Engineer: Which surface does the binder cover? The target is [ribosomal protein bS18]-alanine N-acetyltransferase from Eubacteriales, and the design is a 65-residue minibinder.

Target sequence: MIYRRMTTDDIDGVYEVELSAFEDPWSYSALRGELKNKLSRYIVAEDDDGRIVGYVGAWYILDEAHITNVAVHKEFRGKKIGNGLIEALIAMCDKDKIASITLEVRAGNFVAQGLYKKYGFLAGGVRKEYYSNNREDAIIMWKQLREVF

Starting binder sequence: SKEEQIAALRREIDELNVAFAAFLRGFKESGKFLTDEDIKEIEDVHKVYKAAKRAAEKAIKELEQ

Predicted starting complex, target first:
């Protein structure tokens, strides 16, 4: 399993993961537009056959990374690919001198919350009725990489 | 009390984090290309929210000494 920066050649593979992972996926054109976004930083998980099996993306806003999506293809779950994606994102953020990383996660998604807590994310707020599909609350989580002055 | 003041400041930080996340969601949900003007607005709003958050964090530290 290789964790590396996403390129335009990866768009079809990432779109397949998107369709597998979400009931309300980004459109192909929105995904393509996201790669042109100056704030965006994306990492893909590539298996030994060259297949894209997961991805993580964030926006760099000054010294903060705001995760946009974390996804693993449904057929490749349970193989610690989510762990590898988060580790790679943290390493990239640290190399780029990012001070903190934040995300939103569904209040009922205890597996994802457990994963983020393992990597030092702490809960720091609730946004009521954030998810439009079922009006589920979002938990805001933060990881500090270095002290803020 | 000192404990009540710290609790109020922590709630303020949480509210600032939630408000900034809400502001960003409008840009994320559109799926649109971010213009240079969009990026500037995001960074300007981030600076304001970060300054307020840092002030609250500093006040908490002063109360905890």
């Amino acid at each position: 399993m290789i964790y590396r920066r996403m390129t335009t050649d990866d768009i079809d593979g990432v779109y397949e993961v998107e369709l597998s992972a979400f009931e309300d996926p980004w459109s192909y054109s929105a995904l393509r537009g996201e790669l042109k976004n100056k704030l965006s930083r994306y990492i893909v998980a590539e298996d030994d056959d060259g297949r894209i099996v997961g991805y993580v993306g964030a926006w760099y806003i000054l010294d903060e990374a705001h995760i946009t999506n974390v996804a693993v293809h449904k057929e490749f779950r349970g193989k610690k690919i989510g762990n590898g994606l988060i580790e790679a994102l943290i390493a990239m953020c640290d190399k780029d001198k990012i001070a903190s990383i934040t995300l939103e996660v569904r209040a009922g998604n205890f597996v994802a919350q457990g994963l983020y807590k393992k990597y030092g994310f702490l809960a720091g707020g609730v946004r009521k009725e954030y998810y439009s599909n079922n009006r589920e609350d979002a938990i805001i989580m933060w990881k500090q990489l270095r002290e803020v002055f | 009390s000192k404990e009540e003041q710290i609790a109020a400041l922590r709630r303020e930080i949480d509210e600032l984090n939630v408000a900034f996340a809400a502001f960003l969601r409008g840009f994320k949900e559109s799926g649109k290309f971010l213009t240079d003007e969009d990026i500037k607005e995001i960074e300007d709003v981030h600076k304001v929210y970060k300054a307020a958050k840092r002030a609250a964090e500093k006040a908490i530290k002063e109360l905890e000494q």

Analyst: It covers several strands and nearby loops, where the target offers hydrophobic L39, W59, I61 and L62, acidic D63 and E64, and a patch around G125, R127, Y130 and W142. The binder lays two helices and their connecting loop across them. All structures and outcomes here are computed predictions, so experiments might show something different.

Engineer: What does the mutation V18Y, in the first helix, do?

Analyst: It ranks better. Valine rests against target G125 and R127. Tyrosine keeps those contacts, reaches target Y130 and I140, and hydrogen bonds to the G125 backbone, as binder D14 now does too. A large ring with a polar tip seems to suit this mix of side chains and exposed backbone, although binder K28 loses its salt bridge to target E104. This becomes the parent sequence, the best so far, on which the next step builds.

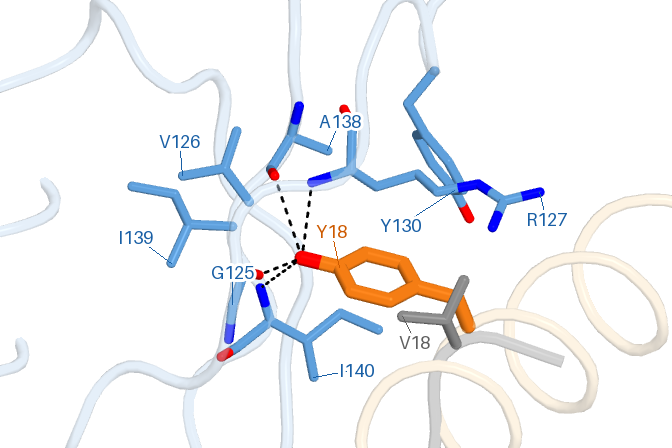
V18Y is shown near target G125, R127, Y130 and I140, with the old side chain gray, the new one orange and target residues blue. In every panel, a dashed line is a polar contact in that particular model; the description keeps to bonds found in a majority of the models.

Engineer: And F33V, in the binder's loop?

Analyst: This step also ranks better, and V33 joins the parent sequence. Both side chains lie against G33 and K36 on a target helix. A smaller hydrophobic group may fit more easily, but the unchanged contacts don't explain the gain.

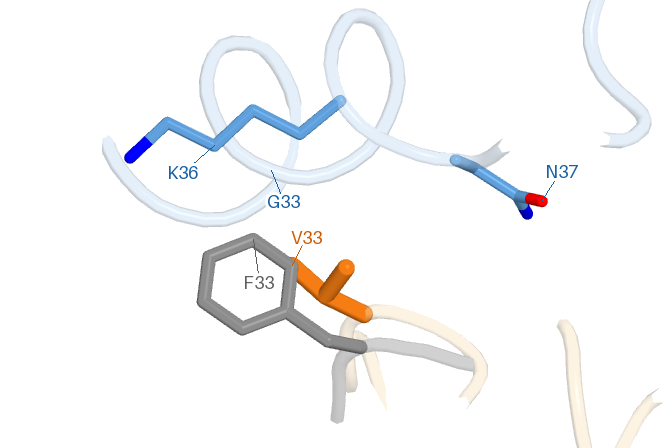
F33V is shown beside target G33, K36 and N37.

Engineer: What about R25S in the first helix?

Analyst: It ranks far worse, so R25 stays. Arginine lies against target Y130 and Y131, whereas serine only grazes Y130. Arginine's long chain and flat, charged end suit aromatic rings, and serine is probably too short to substitute.

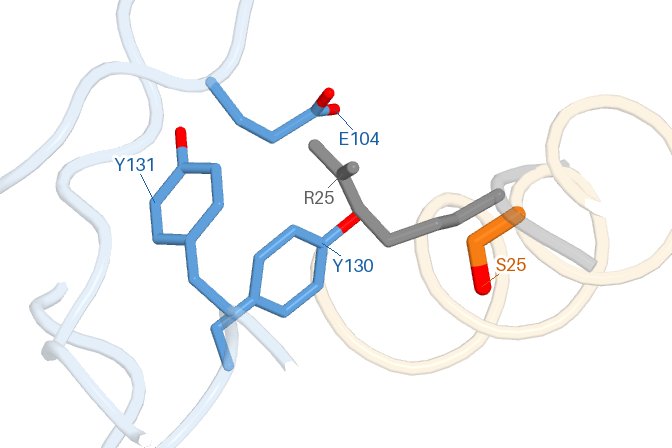
R25S is shown with target E104, Y130 and Y131.

Engineer: How does Y49R fare in the second helix?

Analyst: About the same as the parent sequence, and it isn't kept. Tyrosine's faint contact with target E64 and W142 gives way to a salt bridge with E64. Meanwhile, binder H46 shifts its hydrogen bond from target E64 to D63, and binder D14 loses its bond to target G125. Gains and losses may cancel.

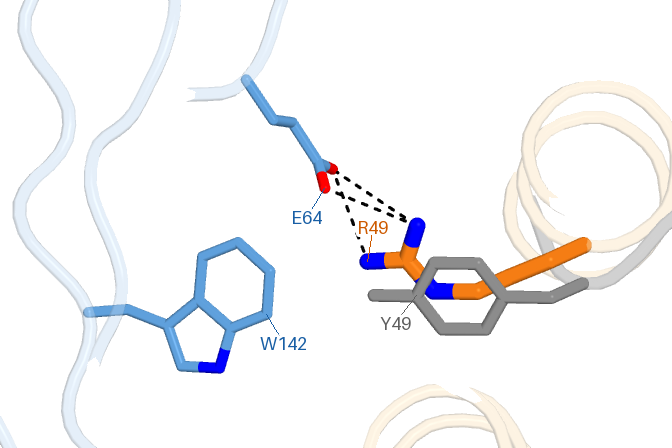
Y49R is shown near target E64 and W142.

Engineer: Suppose N17D/R25S/V33I/H46F come together?

Analyst: The combination ranks worse and is dropped. Binder D17 and I33 keep their predecessors' neighbors, but S25 leaves the target tyrosines. In the second helix, F46 still meets target I61, L62 and E64, without histidine's hydrogen bond to E64. R25S is a plausible cause, given its effect alone, but the other contributions can't be separated.

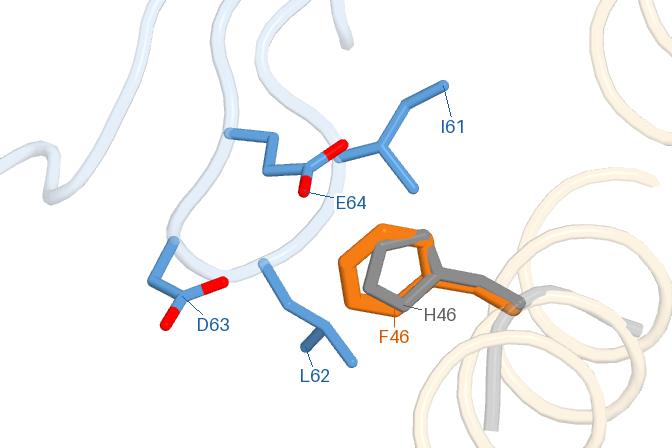
H46F is shown among target I61, L62, D63 and E64.

Engineer: What happens with A21G/I42L/K50R/K53T?

Analyst: That ranks worse too. In the first helix, glycine gives up alanine's contact with target E104 and its backbone hydrogen bond to Y130. In the second, L42 shifts from target I61 to W59, R50 keeps the bridge to target E64 and meets W142 but loses D63, and T53 drops a faint W142 contact. Glycine also tends to destabilize helices, though no single mutation can be blamed.

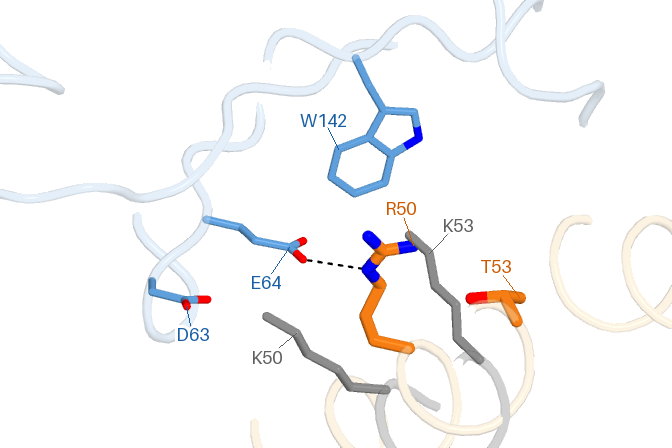
K50R/K53T is shown with target D63, E64 and W142.

Engineer: And A21N on its own?

Analyst: Worse than the parent sequence. Asparagine only brushes target H66, E104 and I140, and the backbone hydrogen bond to target Y130 disappears. Compact, helix-favoring alanine may let this part of the binder settle closer.

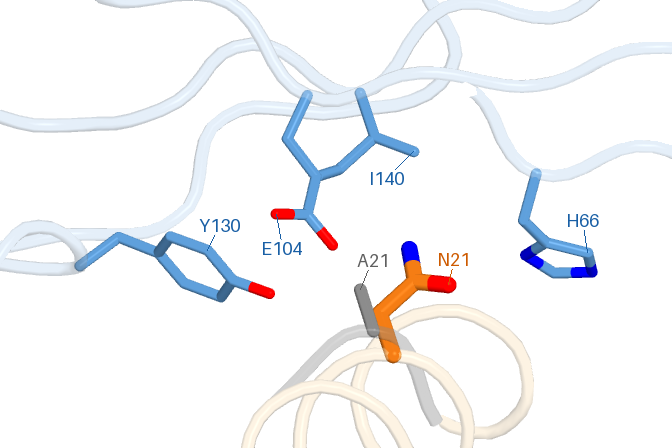
A21N is shown near target H66, E104, Y130 and I140.

Engineer: What does Y18W do?

Analyst: The ranking hardly moves, so tyrosine stays. In the current parent sequence's model, Y18 leans mainly on target R127. Tryptophan spreads farther, over target E104, V126, Y130 and A138 through I140 as well. Either ring seems acceptable, and broader contact alone brings no advantage.

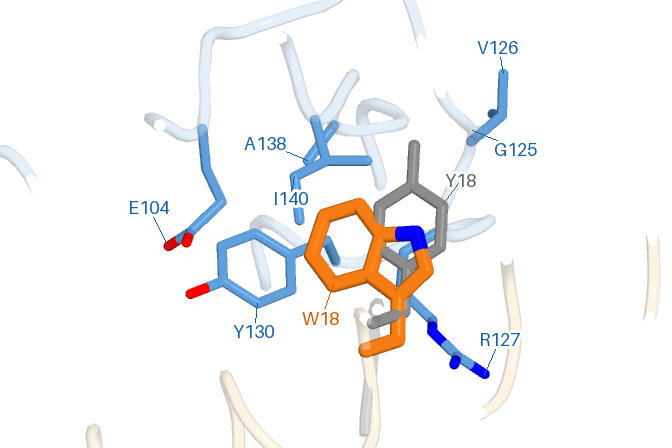
Y18W is shown with target E104, V126, R127, Y130 and I140.

Engineer: How about the reversion, Y18V?

Analyst: Going back ranks worse. Valine touches target G125, R127 and I140, but binder D14 loses its hydrogen bond to the G125 backbone. This agrees with the first step and suggests that a large aromatic side chain seats this region better.

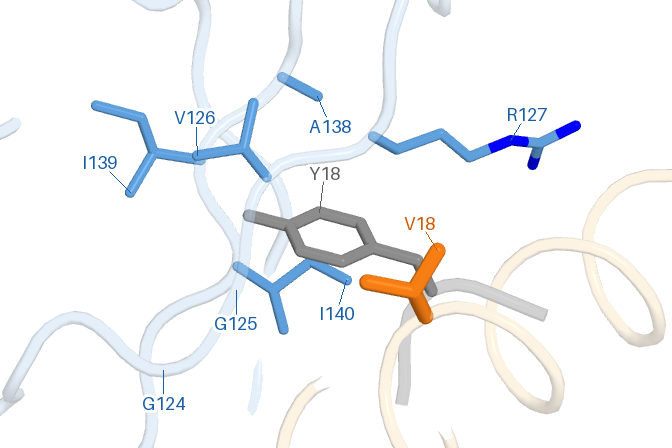
Y18V is shown beside target G125, R127 and I140.

Engineer: What comes of R25M/F27Y/V33L/I39F?

Analyst: It ranks far worse, and the binder has no reliable predicted placement. In the parent sequence, R25 meets target Y130 and Y131, F27 meets target W59, V33 meets target G33 and K36, and I39 meets target K38 and L39. Enlarging several side chains around the loop might crowd the interface, but there are no trustworthy new contacts to check that against.

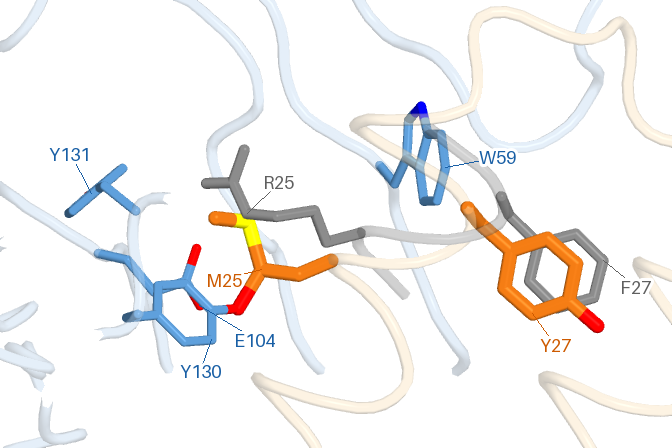
R25M/F27Y is shown with target W59, E104, Y130 and Y131.

Engineer: And K28Q, late in the first helix?

Analyst: It ranks about level, and lysine is retained. Glutamine still rests on target W59 while losing T68. That suggests neither the positive charge nor the T68 contact matters much here.

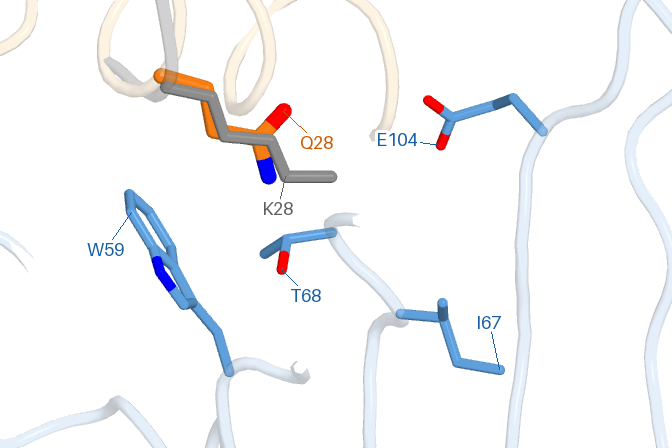
K28Q is shown near target W59, T68 and E104.

Engineer: What about I42F in the second helix?

Analyst: That step ranks far worse. Isoleucine sits against target I61, while phenylalanine moves to target L39 and W59. The distant bond from binder D14 to target G125 also goes. Both side chains are hydrophobic, so shape is the likely issue, with the ring perhaps unable to fit beside I61.

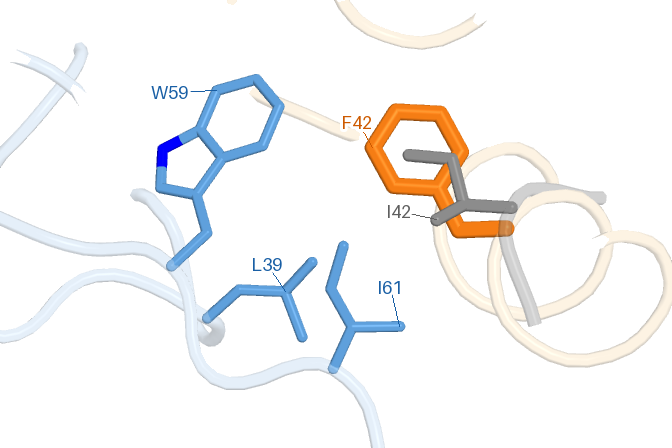
I42F is shown among target L39, W59 and I61.

Engineer: How does Y18K compare?

Analyst: Lysine ranks worse. It gives up tyrosine's contact with target R127 and only skims target I140, and binder D14 again loses its hydrogen bond. A flexible chain lacks the ring's broad face, and its positive charge may be unwelcome near R127.

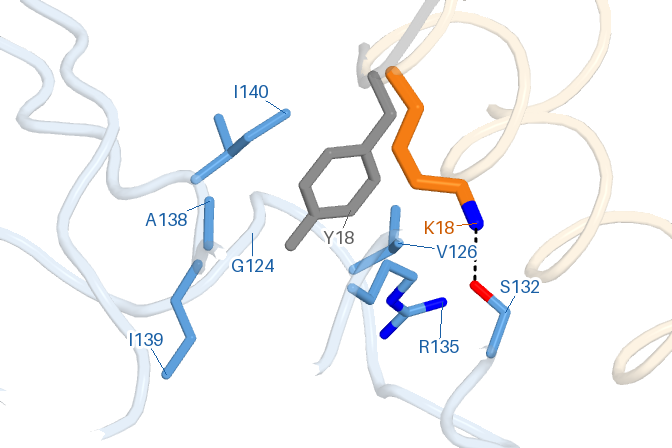
Y18K is shown with target V126, A138, I139 and I140.

Engineer: What does reversing the charge with R25D do?

Analyst: The design ranks worse. Aspartate forms a salt bridge with target R127, and binder R54 gains one with target D63, but the contacts with target Y130 and Y131 vanish. As with serine, losing those rings appears costly, and the new charge pairs don't fully compensate.

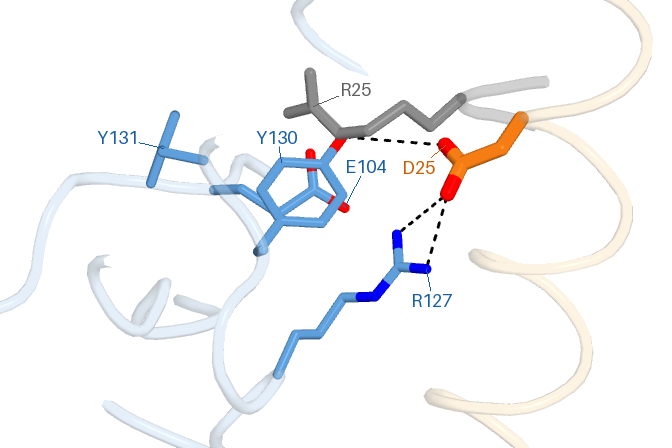
R25D is shown near target R127, Y130 and Y131.

Engineer: And E29Q, toward the end of the first helix?

Analyst: Its rank is essentially unchanged, and it isn't adopted. Glutamate has only a glancing contact with target S132 and glutamine has no consistent partner, so there is probably little at stake.

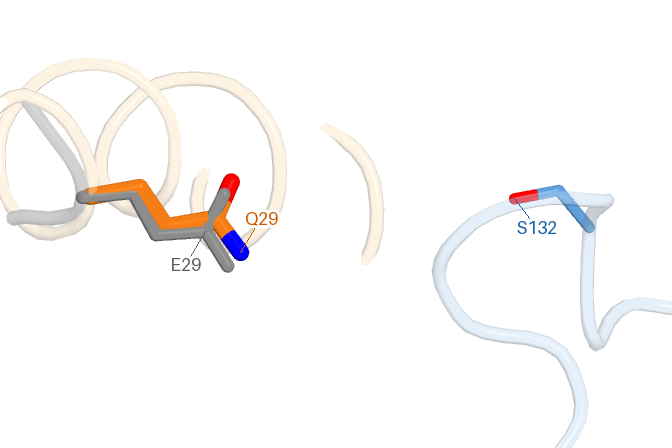
E29Q is shown beside target S132.

Engineer: What about D36S/I39K/I42V/R54Y, all in the second helix?

Analyst: Together they rank far worse, leaving the binder's position uncertain. The parent sequence has D36 bridging to target K38, I39 against target K38 and L39, I42 against target I61, and R54 just reaching target V148. Removing an acid and adding a lysine near K38 could cause repulsion, but this step isolates no cause.

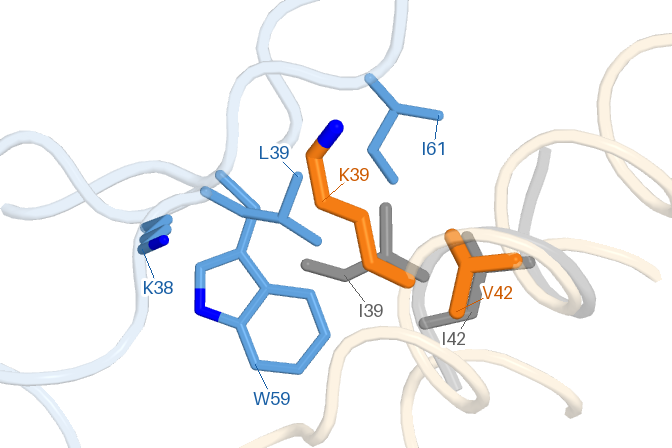
I39K/I42V is shown with target K38, L39, W59 and I61.

Engineer: How does N17D/E29A/K47R/Y49R turn out?

Analyst: It ranks better, and all four mutations enter the parent sequence. Binder D17 keeps asparagine's contact with target W142 and adds a hydrogen bond, plausibly accepting it from the indole NH. Binder R49 bridges to target E64, while binder H46 switches its hydrogen bond to target D63. Binder R47 lies on target L62 as lysine did, and A29 has no lasting contact. Y49R is neutral alone and N17D also appears in a losing combination, so the credit belongs to the set.

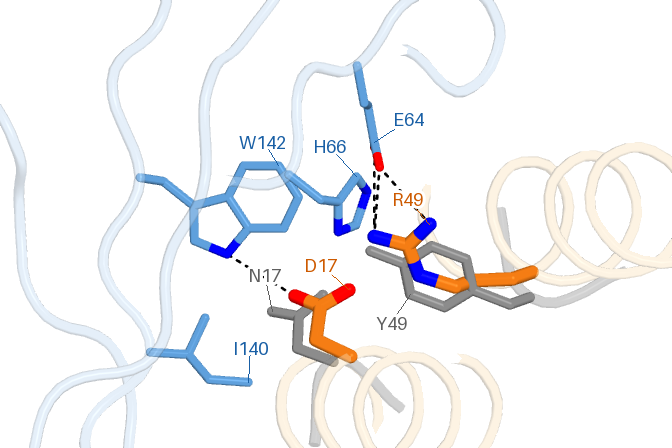
N17D/Y49R is shown with target E64, H66, I140 and W142.

Engineer: From there, what does R47A do?

Analyst: It ranks worse, so arginine remains. Alanine no longer reaches target L62, and no other contact changes. The long hydrocarbon stretch of arginine or lysine probably serves to cover that leucine.

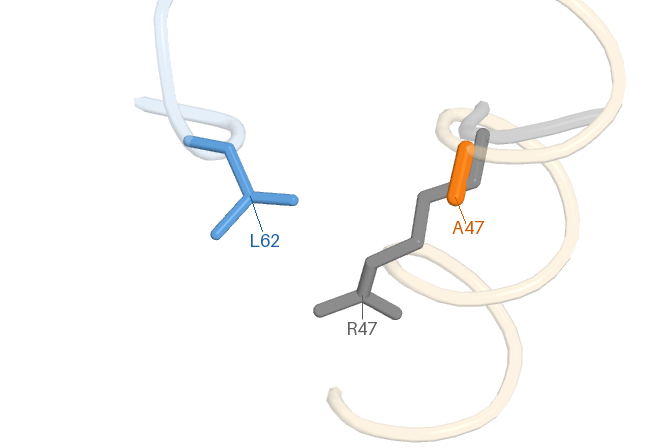
R47A is shown beside target L62.

Engineer: Which design is best overall?

Analyst: The one carrying N17D/V18Y/E29A/F33V/K47R/Y49R. It ranks far better than the start, and its interface is predicted with confidence.

Final binder sequence: SKEEQIAALRREIDELDYAFAAFLRGFKASGKVLTDEDIKEIEDVHRVRKAAKRAAEKAIKELEQ

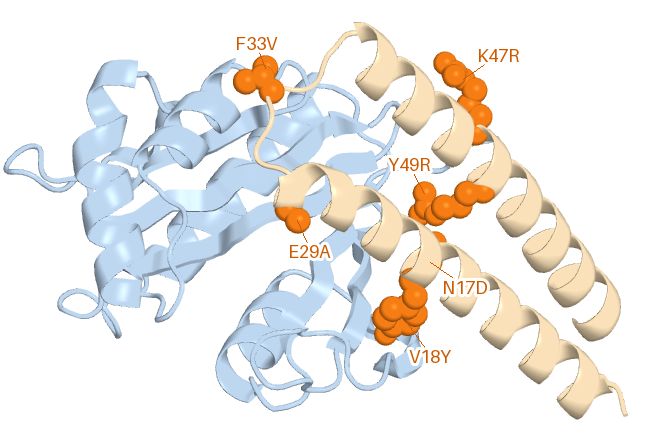
The whole final complex is shown with the target pale blue, the binder pale orange and side chains that differ from the start as orange spheres.

Engineer: So what does this target want from a binder?

Analyst: On the first helix, the predictions favor a large aromatic at 18 beside target R127, with tyrosine also bonding to the nearby target backbone. They prefer alanine at 21 and arginine at 25 against target Y130. In the loop, valine beats phenylalanine at 33. On the second helix, they favor isoleucine at 42 against target I61 and a long side chain at 47 over target L62.

In the final model, binder F20, L24, F27, L34 and I39 cover the hydrophobic patch around target L39, W59 and I61, though none is varied alone. Around it, binder D17 bonds to target W142, binder D36 pairs with target K38, and binder H46, R49 and K50 face acidic target D63 and E64. Binder positions 28 and 29 tolerate glutamine.

The predictions disfavor valine or lysine at 18, asparagine at 21, short side chains at 25 or 47, and phenylalanine at 42. An added salt bridge or a wider contact is not enough by itself, especially when it displaces a side chain that already fits.